Target, a CoA-binding domain-containing protein from Pezizomycotina: METAIRTFFANPRFAVVGASSDTAKYGYKVFAWYLSHGLPVTGINPKTPTILEQQTVPGLDSLEAPSETSVSIITPPAITLKTVERAKELGIKVVWCQPGSENEEVLQFAKNNGITCIANGACVLVDGENGLKLAGRDWKL

Starting design, a 65-residue minibinder: GEEEEDEEEFERRFAVGLTALLYKRYKKRGFNIEEMLEAEEEYFDPEDMDLVKEILEELEAEDNQ

The two are predicted to dock like this:
Amino acid sequence: METAIRTFFANPRFAVVGASSDTAKYGYKVFAWYLSHGLPVTGINPKTPTILEQQTVPGLDSLEAPSETSVSIITPPAITLKTVERAKELGIKVVWCQPGSENEEVLQFAKNNGITCIANGACVLVDGENGLKLAGRDWKL
Amino acid sequence: GEEEEDEEEFERRFAVGLTALLYKRYKKRGFNIEEMLEAEEEYFDPEDMDLVKEILEELEAEDNQ
Repeated sequence: METAIRTFFANPRFAVVGASSDTAKYGYKVFAWYLSHGLPVTGINPKTPTILEQQTVPGLDSLEAPSETSVSIITPPAITLKTVERAKELGIKVVWCQPGSENEEVLQFAKNNGITCIANGACVLVDGENGLKLAGRDWKL
Repeated sequence: GEEEEDEEEFERRFAVGLTALLYKRYKKRGFNIEEMLEAEEEYFDPEDMDLVKEILEELEAEDNQ
């Protein structure tokens, strides 16, 4: 797990698939986590063009540098599978499935296609700061 | 509606997955359920803490079988 988290935070850019403007949802909390830590993050939401005063994009296809972007995913497993399939096509190398976002199909696809996949209940809200430390990154107060 | 129900189910899955991970970590450190609830407060809204408690109690009951 530490090697995968170090790889995740070694990229210069981040994206949150399932970002939400609803403060009660984990997609909001995860997106806010990246923003509050001063990390370059793109929120991905097909319906909501602005979240936390940041412009979002509707999908992974709109990322400027997908091969240099680490992706946090907060979506139901069927959607997560489609997301990881597209991530492979775009050259995204590492994803973090937030709790509840993966199933066995997602894990098997990532494994078969050389995508580093953090999963099994690991959550950026809990382990993200230690992950930044492991990757040698500072974060803002 | 159907979309609302799917979204509630997903938020529950998140809570179940996160709490199960933390339960294993805190139990290894010797925490009781009340200490686990206090430690998890920063990750969940107050309205979700009844659900978190239910999950922790179920996990502890399974361990005691």

The site lay across the target's Lys25–Lys29, Ile74–Pro77, Pro99–Gly100 and Gly121–Asp127 stretches. The binder's first helix ran over it, with Phe10, Phe14, Leu18, Leu21 and Leu22 facing largely nonpolar surface, and Glu7 and Arg25 forming salt bridges toward either end. Binder Tyr43, Phe44 and Asp45, from the second helix and the following loop, also made contact.

All structures and changes in binding described here were computed, not measured. Each mutant was made from the best design so far, called the reference, and compared with it. Edits always refer to the binder.

## Mutant 1

Phe44Met came out far behind in the prediction. In the reference, this loop phenylalanine rested against target Tyr26, whereas the mutant could not be placed on the target with confidence. A flexible methionine may be a poor substitute for a flat ring beside that tyrosine. The starting design remained the reference.

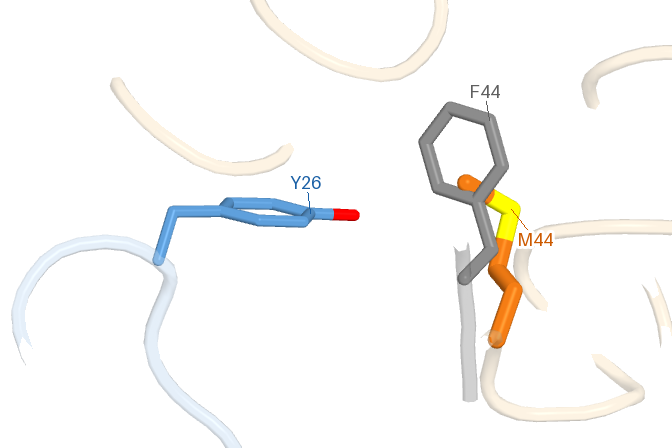
Phe44Met near target Tyr26, with the mutant laid onto the earlier pose, the old side chain in gray, the new in orange and target residues in blue. Each close-up shows one of several predicted models, with close polar atoms joined by dashes; the text counts only contacts that most of the models share.

## Mutant 2

Arg25His + Asp48Asn left predicted binding about level. Arg25, on the first helix, had formed a salt bridge with target Asp127; histidine hydrogen-bonded to that residue and lay against target Val126. Asp48, on the third helix, had only grazed target Tyr26, and asparagine made no lasting contact. Binder Leu21 shifted from target Gly121 to Val126. The new contacts may have offset the lost charge pair, and neither edit was kept.

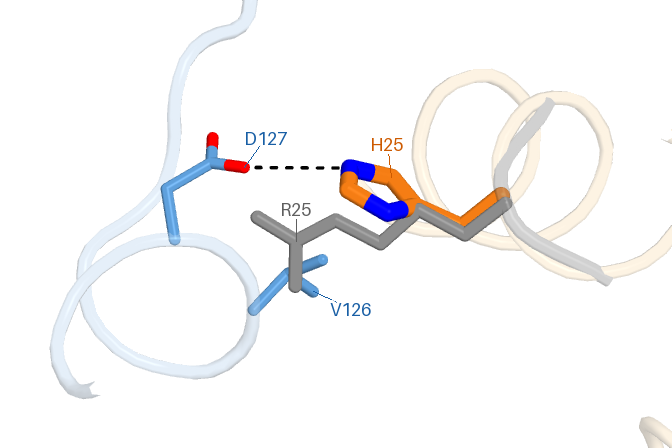
Arg25His beside target Val126 and Asp127, with the old binder laid onto the new pose.

## Mutant 3

Glu11Ala + Leu18Tyr was far less likely to bind, by the model, and was dropped. On the first helix, Glu11 had leaned on target Lys25 and Tyr26 and hydrogen-bonded to the Tyr26 backbone, while Leu18 had sat against target Pro99 and Cys123. No reliable pose emerged. Alanine cannot make that side-chain hydrogen bond and tyrosine may have crowded the leucine's space, but the two effects could not be separated.

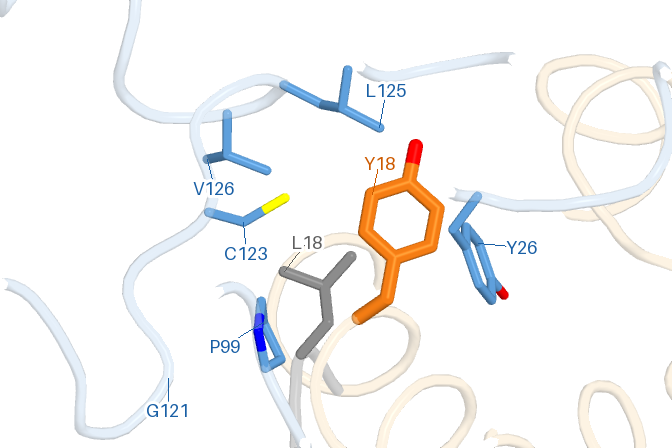
Leu18Tyr among target Tyr26, Pro99, Gly121, Cys123, Leu125 and Val126.

## Mutant 4

With Phe10Trp + Phe14Met, the design fell behind in the prediction. Phe10 had covered target Ile74, Thr75, Pro76 and Gly100, and Phe14, a helical turn away, had met target Tyr26, Ile74, Pro99 and Cys123. The mutant's position was uncertain. Enlarging one ring and replacing the other with a flexible chain plausibly spoiled a close fit, though either edit could have been responsible. Both phenylalanines stayed.

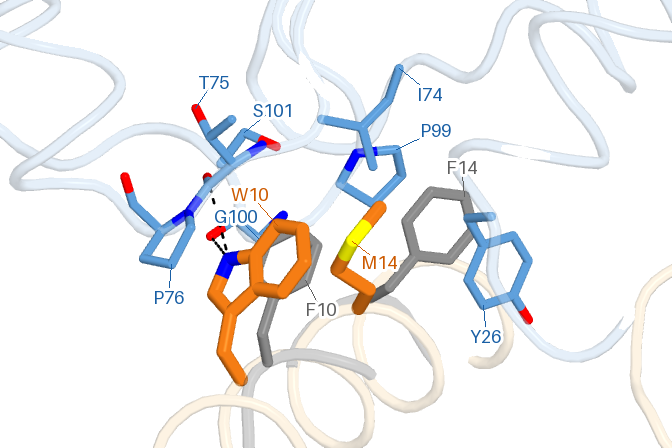
Phe10Trp + Phe14Met with target Tyr26, Ile74, Thr75, Pro76, Pro99 and Gly100.

## Mutant 5

By the model, Arg13Pro + Leu21Ile was about as likely to bind as the reference. Both sites lie on the first helix. Arg13 had touched target Pro77 and hydrogen-bonded to the target Gly100 backbone; proline only brushed Pro99 and Gly100. Isoleucine extended position 21's reach from target Gly121 to Pro99 and Ala122 as well.

Binder Phe14 picked up target Leu125 and binder Arg25 bonded to the Gly121 backbone, but binder Glu7 lost its salt bridge to target Lys25. Better packing may have balanced these losses and proline's tendency to disrupt helices. The reference was unchanged.

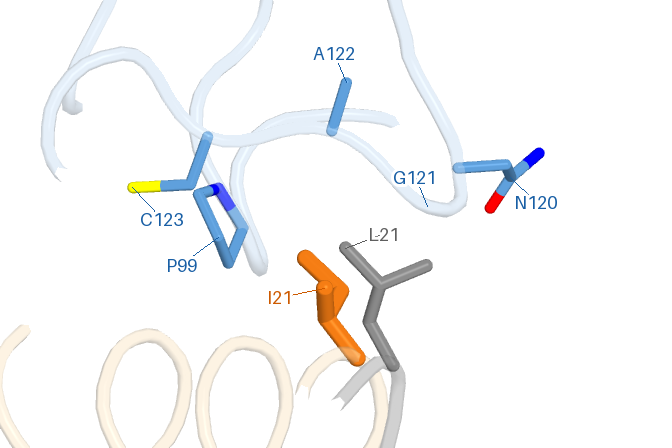
Leu21Ile next to target Pro99, Asn120, Gly121, Ala122 and Cys123.

## Mutant 6

Glu11Gln + Asp45Ala came out ahead in the prediction. Glutamine stayed against target Tyr26, while position 11's hydrogen bond moved from the backbone of Tyr26 to that of target Ala24. In the loop, Asp45 gave up its salt bridge with target Lys29, and alanine settled against Tyr26, hydrogen-bonding to it through the binder backbone.

Shedding negative charge may have let the binder sit more comfortably around this tyrosine, though neither edit was tested alone. The pair became part of the reference.

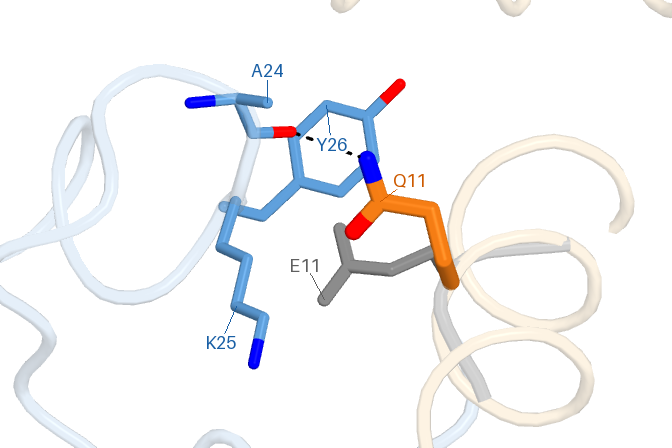
Glu11Gln beside target Ala24, Lys25 and Tyr26.

## Mutant 7

Glu7Asn + Arg25Tyr trailed far behind in the prediction and was discarded. Glu7 had paired with target Lys25 and Arg25 with target Asp127, and with both neutralized the model found no convincing placement. Each bridge had vanished in an earlier mutant with little net effect, so the cause may have been losing them together, or a poor fit of the new side chains.

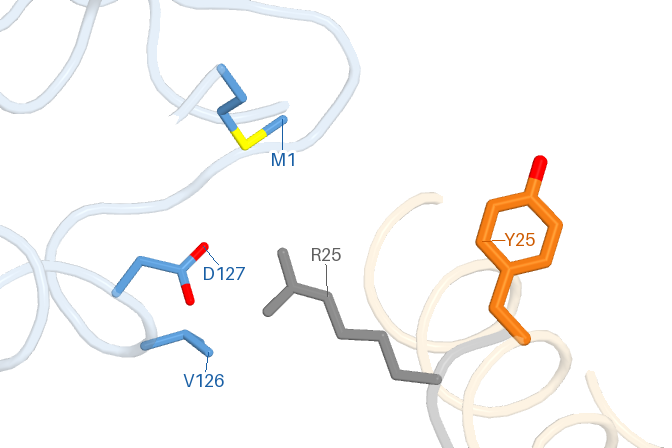
Arg25Tyr near target Met1, Val126 and Asp127, with the mutant laid onto the earlier pose.

## Mutant 8

The model made Leu18Val + Tyr43Phe much less likely to bind. Leu18 had rested on target Pro99 and Cys123, and Tyr43, on the second helix, on target Leu125 and Val126. The mutant had no trustworthy pose. Valine shortens one side chain and phenylalanine removes the other's hydroxyl, and this pairing could not show which mattered. Neither was carried forward.

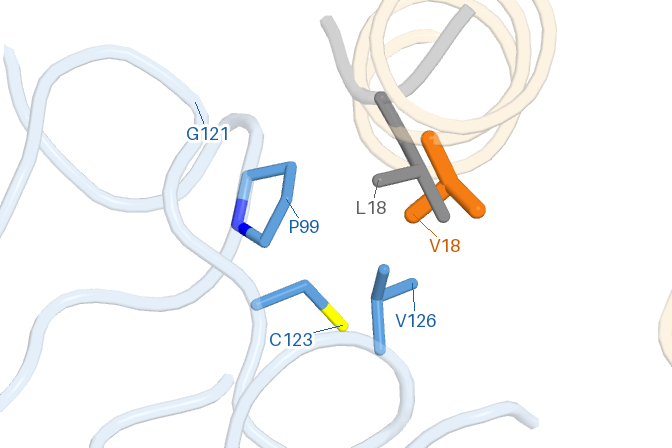
Leu18Val among target Pro99, Gly121, Cys123 and Val126.

## Mutant 9

Glu7Asp came out behind in the prediction. Aspartate preserved the salt bridge with target Lys25, but binder Arg13 lost its hydrogen bond to the target Gly100 backbone. The shorter acid may have tugged the helix out of position, and aspartate also favors helices less than glutamate does. The contacts alone did not settle the cause. Glu7 was retained.

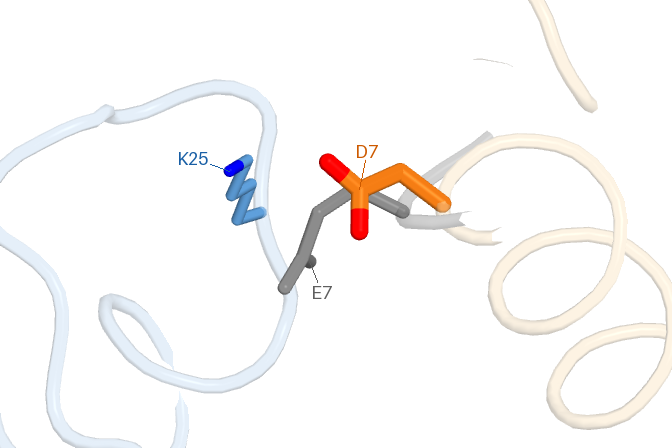
Glu7Asp facing target Lys25.

## Mutant 10

Phe44His was more likely to bind, by the model, and became the reference. By this stage Phe44 only skimmed target Tyr26 and Lys29, whereas histidine hydrogen-bonded to Tyr26. Binder Phe14, Ala15 and Leu21 gained contact with target Cys123, Tyr26 and Val126, respectively. Binder Leu18 left target Pro99, and binder Ala45 and Asp48 lost hydrogen bonds to Tyr26.

Unlike the methionine tried earlier, histidine keeps a flat ring, and it adds polar nitrogens. That combination probably suits a tyrosine partner.

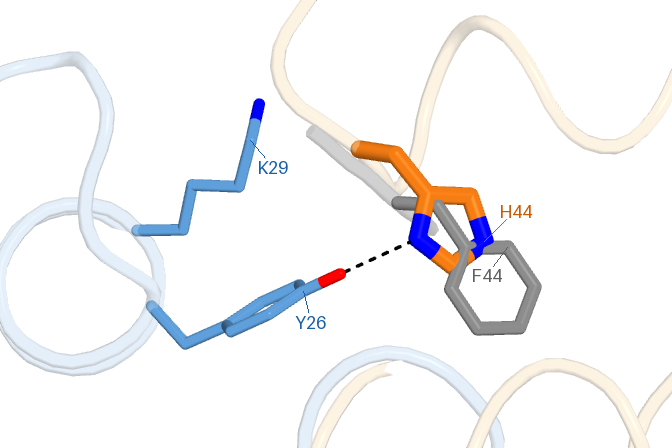
Phe44His beside target Tyr26 and Lys29.

## Mutant 11

Glu2Tyr + Leu21Ile moved ahead in the prediction, and both edits were kept. Position 2, in the binder's N-terminal tail, had no persistent target contact before or after. Leu21 had touched target Val126; isoleucine held that contact and added target Gly121, Ala122 and Cys123. Binder Arg25 also gained a hydrogen bond to the Val126 backbone.

Isoleucine had broadened the packing in mutant 5 too, suggesting that its branched shape fits this shallow stretch. A contribution from Tyr2 could not be excluded.

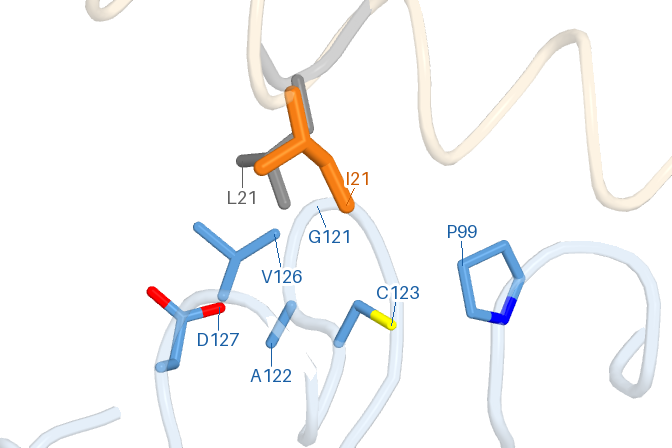
Leu21Ile against target Gly121, Ala122, Cys123 and Val126.

## Mutant 12

Leu18Val, this time alone, came out far behind in the prediction. Leucine now spanned target Tyr26 and Cys123, but valine reached only Cys123. Binder Arg13 and Arg25 lost their hydrogen bonds to the target backbone, while binder Glu7 gained packing with target Lys25 and binder Gln11 bonded to the Tyr26 backbone.

Valine appeared too short to fill the middle of the interface, which could also account for mutant 8. The reference kept its leucine.

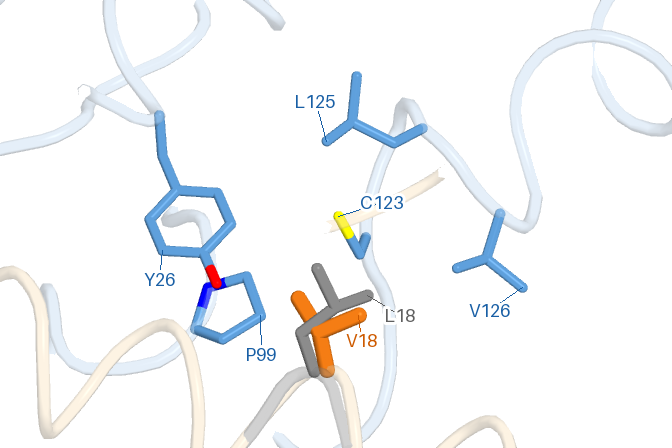
Leu18Val with target Tyr26, Pro99, Cys123, Leu125 and Val126.

## Mutant 13

By the model, Gly1Ser + Asp48Arg was more likely to bind, and it became the reference. Neither N-terminal residue engaged the target steadily. Asp48 had lightly touched target Ala24 and Tyr26, while arginine lay against Tyr26 and hydrogen-bonded to the Ala24 backbone.

Binder Gln11 traded its Ala24 bond and Tyr26 packing for a bond to the Tyr26 backbone. Binder Glu7 gained packing with target Lys25, the backbone of binder Glu42 bonded to target Lys29, and binder Arg13 lost its bond to target Gly100. Arginine's reach, which aspartate and asparagine lack, is a plausible explanation, although the edit was not isolated.

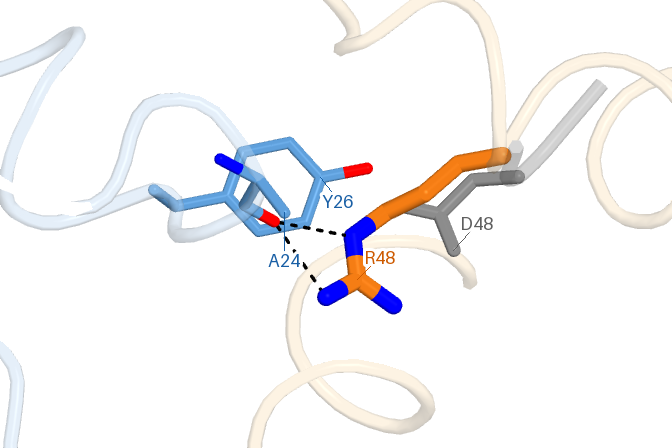
Asp48Arg beside target Ala24 and Tyr26.

## Mutant 14

Phe14Tyr + Leu18Gly finished far behind in the prediction and was not kept. Tyrosine preserved Phe14's packing against target Tyr26, Ile74, Gln98, Pro99 and Cys123, and added a hydrogen bond to Gln98. Glycine lost Leu18's hold on Tyr26 and Cys123, merely grazing target Pro99 and Gly121. Binder Ile21 also came away from target Ala122 and Val126.

Given the valine result, the gap at position 18 was the likelier cause. The effect of Tyr14 by itself remained unknown.

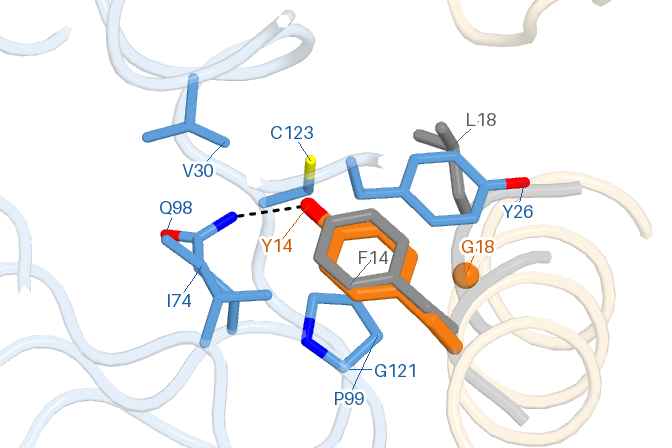
Phe14Tyr + Leu18Gly with target Tyr26, Ile74, Gln98, Pro99, Gly121 and Cys123.

## Mutant 15

Gln11Pro + Leu18Tyr was far less likely to bind, by the model. Gln11 had touched target Lys25 and bonded to the target Tyr26 backbone, and Leu18 had bridged Tyr26 and target Cys123. The mutant's placement could not be resolved. Proline removes that hydrogen bond and may kink the helix, while tyrosine may be too bulky. As in mutant 3, Tyr18 came with a change at position 11, so its share was unclear. The reference stood.

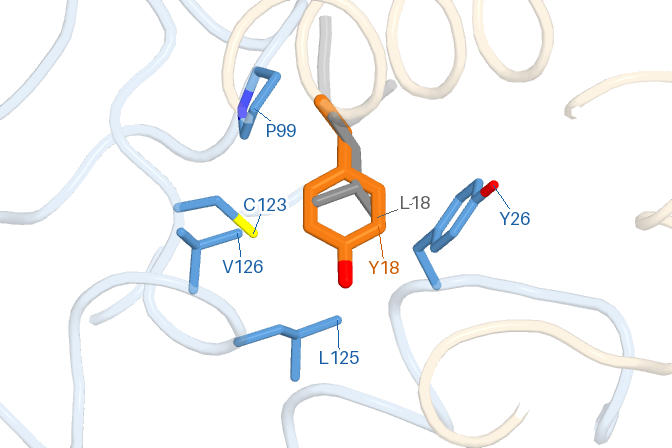
Leu18Tyr among target Tyr26, Pro99, Cys123, Leu125 and Val126.

## Mutant 16

Leu18Met came out behind in the prediction, though by less than valine had. Methionine kept leucine's contacts with target Tyr26 and Cys123 and added target Leu125 and Val126, so the contacts did not explain the decline. Its longer, more flexible chain may cost more to fix in place, or fit less snugly. Leucine was retained.

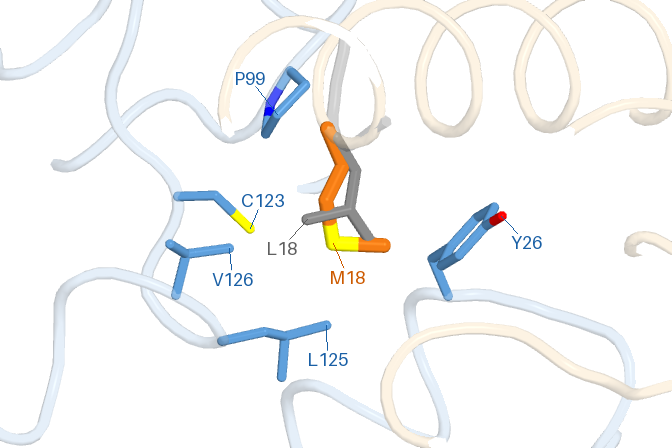
Leu18Met against target Tyr26, Cys123, Leu125 and Val126, with target Pro99 also drawn.

## The final design

The best design was mutant 13, carrying Gly1Ser + Glu2Tyr + Glu11Gln + Leu21Ile + Phe44His + Asp45Ala + Asp48Arg. It came out far ahead of the start in the prediction, with a confidently modelled interface.

Final sequence: SYEEEDEEEFQRRFAVGLTAILYKRYKKRGFNIEEMLEAEEEYHAPERMDLVKEILEELEAEDNQ

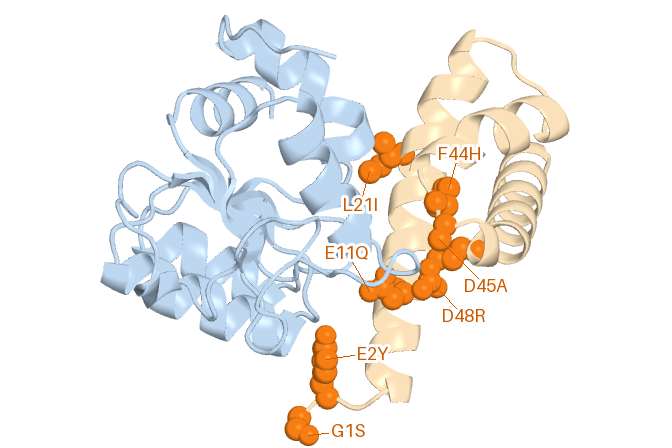
The whole final complex, with the target in pale blue, the binder in pale orange and side chains that differ from the start as orange spheres.

## What this target wants

The predictions favor a closely fitted nonpolar face on the binder's first helix. Phe10 covers target Ile74–Pro76 and Gly100, while Phe14 and Leu18 lie between target Tyr26 and Cys123. Leucine at 18 has the clearest support, since every mutant replacing it came out behind. Binder Ile21 fits along target Gly121, Ala122 and Val126, with binder Leu22 and Tyr43 completing the cover of Val126.

Around target Ala24–Tyr26, the model favors side chains that can both pack and hydrogen-bond: Gln11, the polar ring of His44 and the long Arg48, with a small Ala45 alongside. Of these, only His44 was tested alone. Facing target Lys25, glutamate at binder position 7 is preferred to aspartate.

The predictions argue against shrinking or enlarging position 18, methionine at 44, replacing Phe10 and Phe14 together, and neutralizing Glu7 and Arg25 at once. Extra contacts, as Met18 showed, did not by themselves improve predicted binding.